Researcher: The target is a four-helix bundle protein from the Patescibacteria group: MIWFKFYQIIPKAHRHTLGQQIDTLWIELIKTLATATFLQRQEKLPYVRLAIQKVDTLKVLLMILWEAGSLQNEQYISLSIPIEEIGKNLGGWSGQLEKQNSPTSPNGKAGKK

The starting design is a 78-residue minibinder: PRRRRRRLREERRRLRREMIREARRILREVEEVMEEFERSPDGGDDDSHFFRKILEAILRFFRLVIELFGKKEEEREQ

A model of the two together, with the target as the first chain:
Amino acid sequence: MIWFKFYQIIPKAHRHTLGQQIDTLWIELIKTLATATFLQRQEKLPYVRLAIQKVDTLKVLLMILWEAGSLQNEQYISLSIPIEEIGKNLGGWSGQLEKQNSPTSPNGKAGKK
Amino acid sequence: PRRRRRRLREERRRLRREMIREARRILREVEEVMEEFERSPDGGDDDSHFFRKILEAILRFFRLVIELFGKKEEEREQ
């Protein structure tokens, strides 16, 4: 919450930089998802979890744009819908991968050959 | 005052055009990823369904960005 209030004192040039950060984060998200499709199932879960974190960051950055007046209320609401869809499907995907990858899923292969 | 307002409006419009250009670039990247995915054999039905739904939602997001900032913003400025 405190970090959102600092946006109001940021110069106009930094608003443009925030937009570039959002675009970069989208590209990173898309690359993370594409990488997950090529990995073996046991290796997908960390990338799907990383994608969830990137979506959560995007939600925060979008909210900052809205607080700053760069997004109107209707625009913010409309853009939030597909972002929520992304988050919901990522959550479902991660949950399914957790079930498929291991019933007990310990990280260390302790004592295995 | 009138000259300064016009310059601020033009600068805002330039920045918005840059935003839309970047949104179109990202949209093209997503479309390319979807084409590659459709060419590649699926690793599993469940993974394919989640991945497709996520990409479709990403496409919807950027189509909305282009529509909302390119057209409706100009109408409000009128």

Where do they meet?

Modeller: The binder's second helix lies along a largely hydrophobic surface that includes target W26, L33, L79, I86 and W93. Its first helix passes target D23 and I30, and the region around its connecting loop approaches target R41, K44 and Q96. All structures here are computer models, and the effects on binding are predicted from them, not measured.

Researcher: Does F50Y+L64N+E73P give the binder better affinity than it starts with?

Modeller: No, predicted affinity is about equal. Y50 keeps a ring against target N89, G92 and W93, though it loses Q96. N64 trades packing against target P82 for a hydrogen bond to the backbone of S78, and position 73 stays off the interface. The starting design remains the parent, the best so far, on which each round builds.

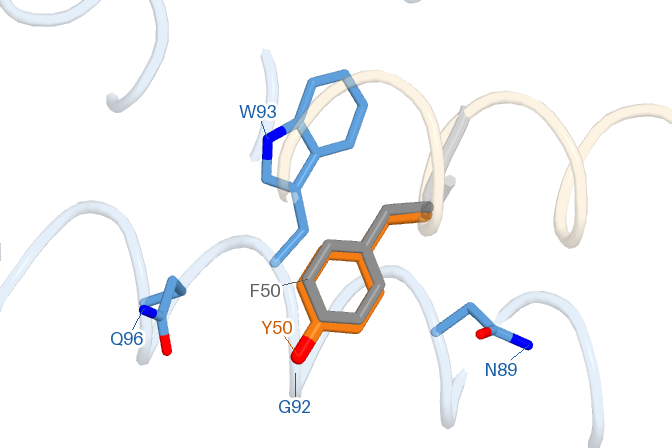
F50Y beside target N89, G92, W93 and Q96, with the old side chain gray, the new one orange and target residues blue. Here and below, any dashes link polar atoms that lie close in one sampled model; the text follows the consensus of the predictions, so the two can differ.

Researcher: Should G44L+R60Y go into affinity maturation?

Modeller: It's optional; predicted binding seems unaffected, so the parent stays. Y60 rests on target P82, which the arginine only grazed, while loop position 44 makes no lasting contact either way. Extra contact need not bring a gain.

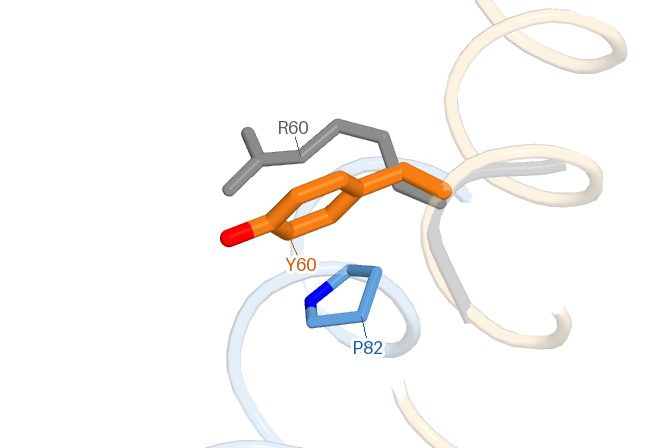
R60Y beside target P82.

Researcher: Assume V33I+D47P is introduced. Is binding predicted to drop?

Modeller: No, it's predicted to stay level, and the parent is unchanged. Binder D47 forms salt bridges with target R41 and K44 and a hydrogen bond with W93. Proline gives these up but still sits against target K44 and W93, suggesting that those polar bonds are dispensable. Either residue at 33 only brushes target I30.

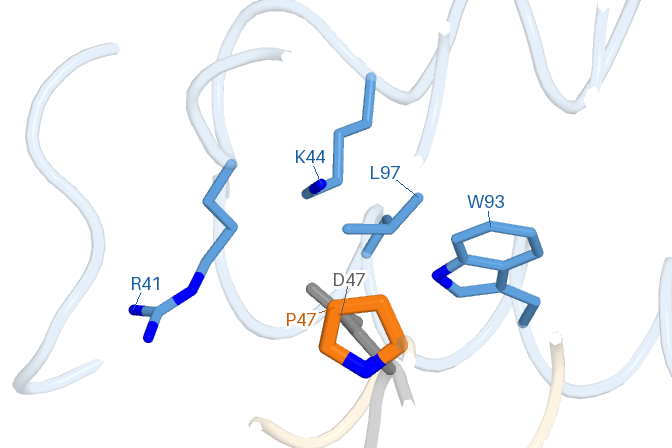
D47P with target R41, K44, W93 and L97.

Researcher: Does E11V+I54L+E73F improve complementarity at the interface?

Modeller: No, modelled binding worsens, so it is dropped. L54 keeps the isoleucine's contacts with target L33, N89, L90 and W93 and adds I86, while binder F50 loses target N89. Positions 11 and 73 stay out of steady contact. These small changes don't clearly explain the loss.

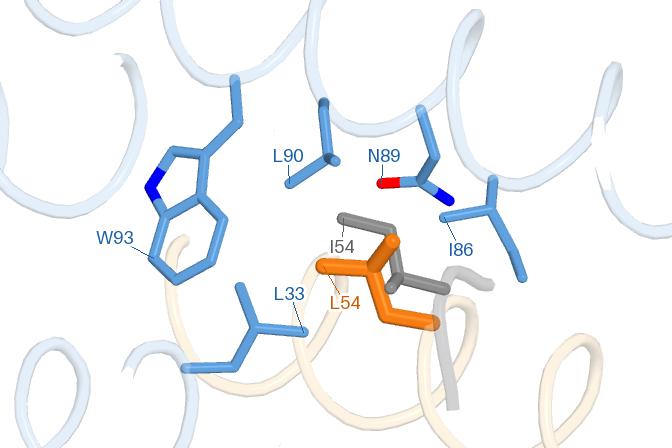
I54L among target L33, I86, N89, L90 and W93.

Researcher: Does I26R+K72M give better affinity than the parent has?

Modeller: Yes, predicted affinity is better, and this becomes the parent. In the first helix, I26 hardly reached target D23 and I30, whereas R26 forms a salt bridge with D23 and lies against target I27. Arginine plausibly suits this spot because it offers both a positive tip and a long nonpolar stem. M72 only skims target Q75, so R26 is the likelier contributor, though the two arrive together.

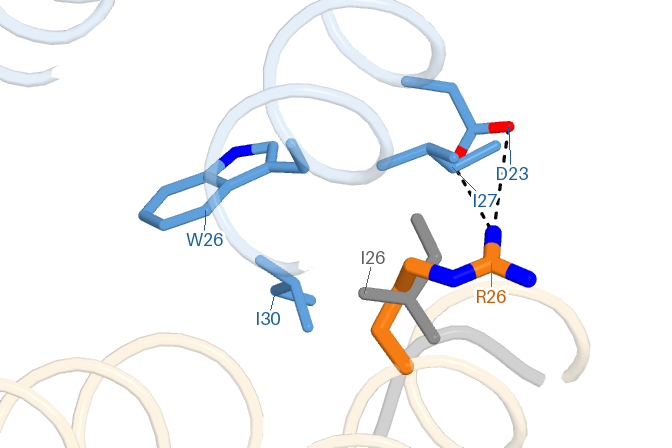
I26R with target D23, W26, I27 and I30.

Researcher: Should R26E+F62I be taken into maturation?

Modeller: No; it seems to undermine predicted binding severely. E26 replaces the salt bridge with a negative charge next to target D23. In the second helix, I62 loses the contact that phenylalanine made with target W26. Both charge repulsion and lost aromatic packing could contribute.

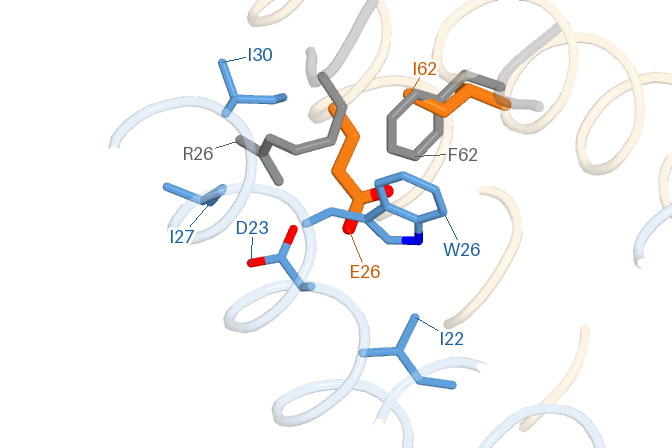
R26E+F62I with target I22, D23, W26, I27 and I30.

Researcher: Suppose the parent takes I54S+M72S. Is binding expected to fall?

Modeller: No, it's expected to hold level, and the parent stays. S54 gives up hydrophobic packing but hydrogen-bonds to target N89, as the backbone of binder F50 now does, which may compensate. S72 loses a faint contact with target Q75, which fits methionine having contributed little.

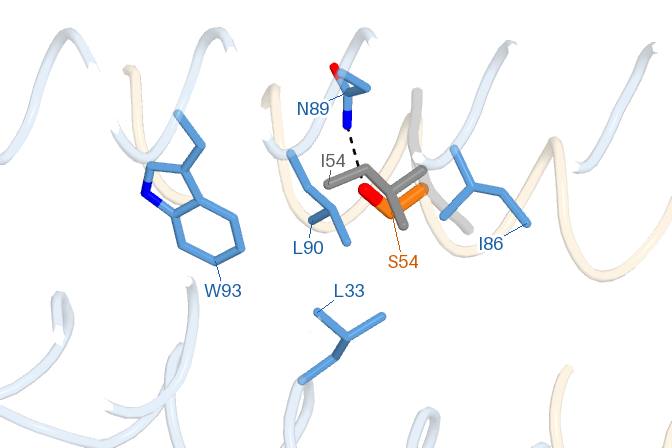
I54S among target L33, I86, N89, L90 and W93.

Researcher: Does R5L+R16F+S40R improve the fit to the target?

Modeller: Yes, predicted binding improves, and all three mutations join the parent. None of the old residues had a stable contact. Now R40, in the loop, hydrogen-bonds to the side chain and backbone of target T37 and leans on F38. In the first helix, F16 and the unchanged R12 meet target S70, while L5 stays clear. The gain may come from extending the interface at both ends, but no single mutation can be credited.

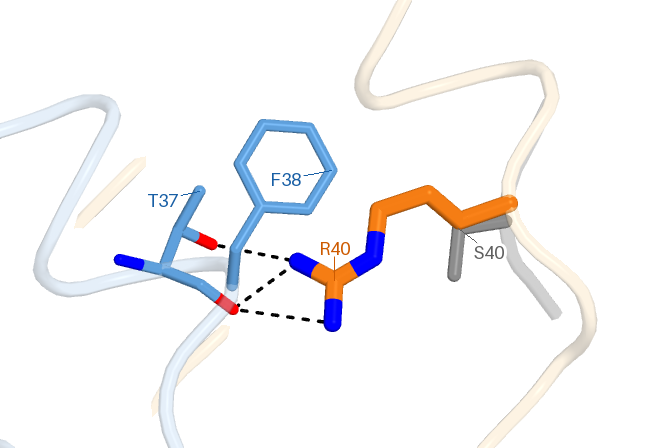
S40R beside target T37 and F38.

Researcher: Does E18D+F62Y bring better affinity than this parent has?

Modeller: No, predicted affinity is poorer, so it is set aside. D18 loses a marginal contact with target Q20. Y62 still meets target W26, while target I30 switches partners from binder V30 to I58. The added hydroxyl may be awkward in these hydrophobic surroundings, although the round doesn't isolate it.

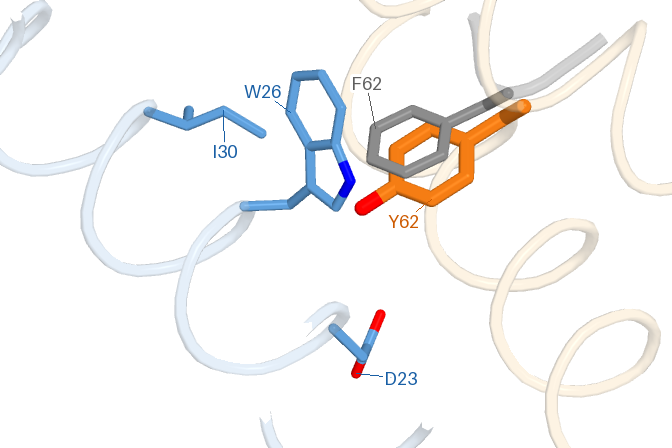
F62Y with target D23, W26 and I30.

Researcher: Does A57L+F69S belong in affinity maturation?

Modeller: No; it is predicted to weaken binding greatly. L57 touches target E85 and I86 just as alanine did, but S69 loses the ring's packing against target L71 and Q75. Binder F16, F50 and F51 also lose contacts, so removing an anchor toward the end of the second helix may loosen the wider interface.

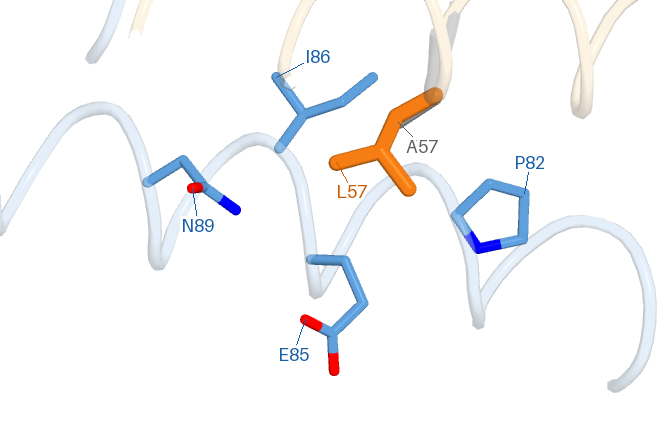
A57L with target P82, E85, I86 and N89.

Researcher: Assume R9K+D46F goes in. Is binding predicted to drop?

Modeller: No, it's predicted to stay about the same, and the parent is kept. Loop residue D46 only grazed target Q96, whereas F46 spreads over target R41, W93, Q96, L97 and Q100. Position 9 remains uninvolved. Binder R12 and F16 come away from target S70, possibly offsetting the new packing.

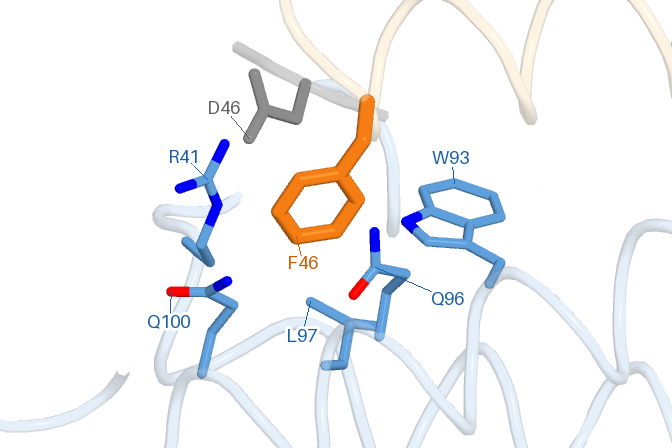
D46F with target R41, W93, Q96, L97 and Q100.

Researcher: Does R26L+F50A make the surfaces more complementary?

Modeller: No, computed binding worsens, and neither is kept. L26 still touches target I27 but loses I30 and the salt bridge to D23. A50 retains only target W93 from the patch the ring covered, and the contacts with target S70 lapse. Either mutation could account for the decline.

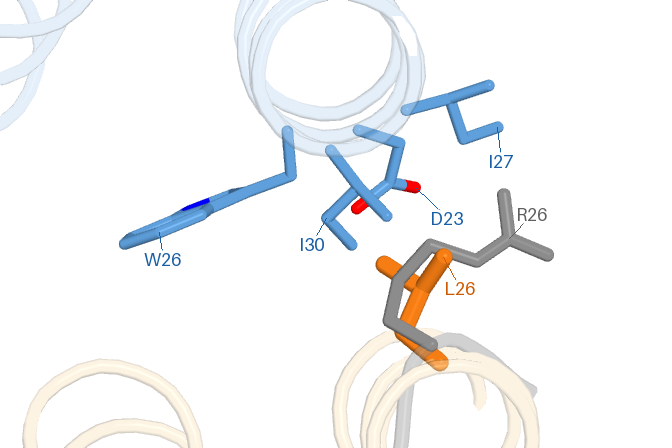
R26L with target D23, W26, I27 and I30.

Researcher: Does F37V+I54Q+F62W raise affinity above the parent's?

Modeller: No, predicted affinity is far poorer, so the parent stands. Q54 hydrogen-bonds to target N89 but loses L90 and W93. The bulkier W62 meets target D23 as well as W26, and position 37 stays peripheral. The whole binder shifts and leaves target S70, perhaps because the larger side chains at 54 and 62 don't fit the original arrangement.

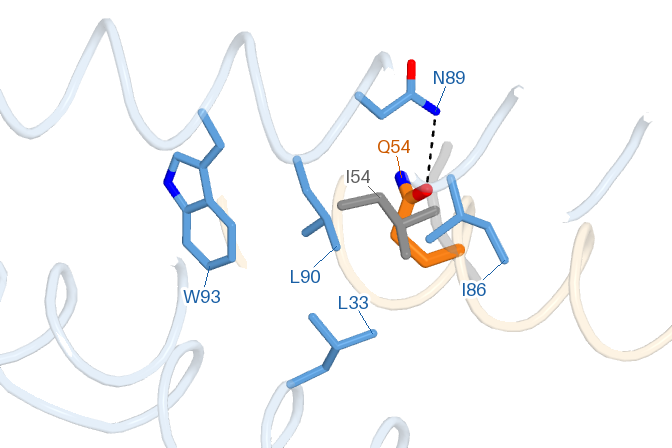
I54Q among target L33, I86, N89, L90 and W93.

Researcher: Should maturation include M19F+F50V+F61W?

Modeller: No; it seems to weaken modelled binding. Position 19 moves from target L65 to G19. W61 keeps the phenylalanine's contacts, adding target I22 and a hydrogen bond to the backbone of L79. However, V50 loses target N89, G92 and Q96, and packing at target S70 disappears. The resemblance to the F50A round makes the missing ring a suspect.

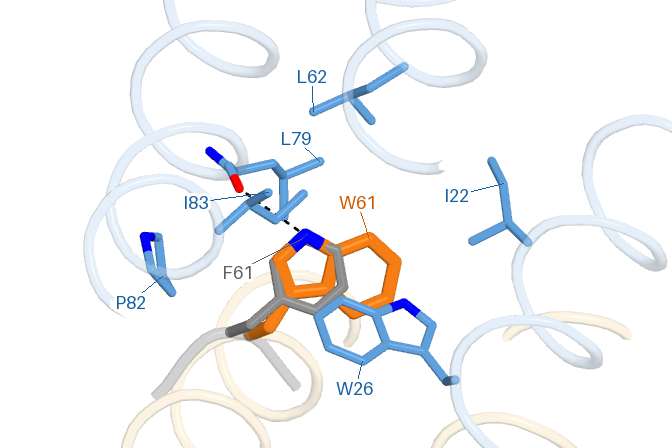
F61W among target I22, W26, L62, L79, P82 and I83.

Researcher: With E29Q+A57I, is binding expected to drop?

Modeller: No, it's expected to stay level, leaving the parent in place. Q29 settles closer against target I30, and I57 adds target P82 to E85 and I86, while binder L64 moves from target P82 to S78. Position 57 apparently accepts a larger side chain, which points toward F69S as the main trouble in A57L+F69S.

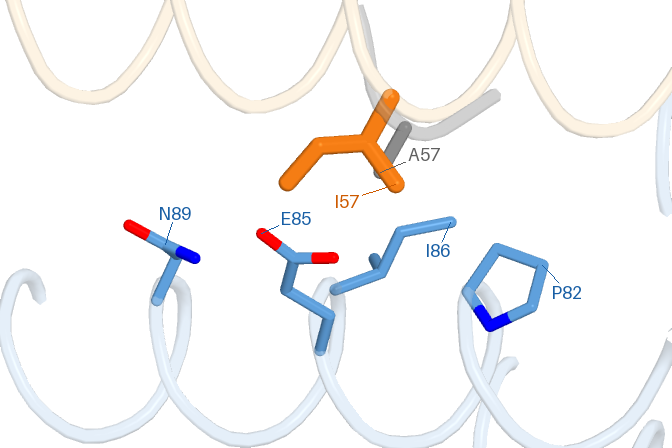
A57I with target P82, E85, I86 and N89.

Researcher: Does R40Y+F51V improve complementarity?

Modeller: No, predicted binding worsens, and the pair is rejected. Y40 loses the arginine's hydrogen bonds to target T37 and its contact with F38. V51 still touches target T37 and W93 but no longer reaches L33. Either loss could matter.

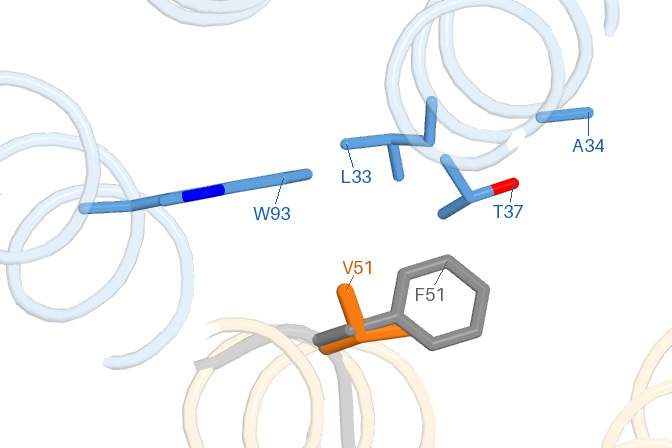
F51V with target L33, A34, T37 and W93.

Researcher: Which design comes out best overall?

Modeller: The one carrying R5L+R16F+I26R+S40R+K72M. It is predicted to bind better than the starting design, and its interface is modelled with confidence.

Its sequence is: PRRRLRRLREERRRLFREMIREARRRLREVEEVMEEFERRPDGGDDDSHFFRKILEAILRFFRLVIELFGKMEEEREQ

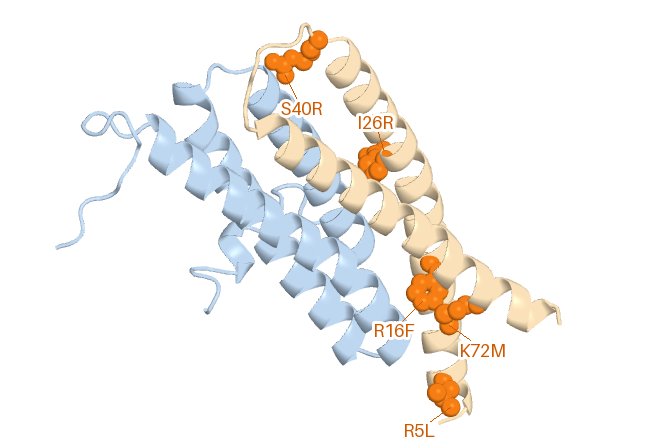
The final complex, with the target pale blue, the binder pale orange and the side chains that differ from the start as orange spheres.

Researcher: What does this target want from a binder?

Modeller: The predictions favor a hydrophobic face on the second helix: F50 and F51 around target W93, F61 and F62 against target W26, and F69 on target L71 and Q75. Beside that face, they favor arginine at 26 to pair with target D23, arginine at 40 to hydrogen-bond with target T37, and possibly phenylalanine at 16 near target S70. These preferences are inferred from mutations made in groups.

Tyrosine at 50, proline at 47 and isoleucine at 57 appear tolerated. Position 54 is less clear: isoleucine or serine can serve, while designs with leucine or glutamine fare worse. The predictions argue against shrinking the rings at 50, 51 or 69, replacing F62 even with another aromatic, or giving up either arginine, especially for an acidic residue facing target D23.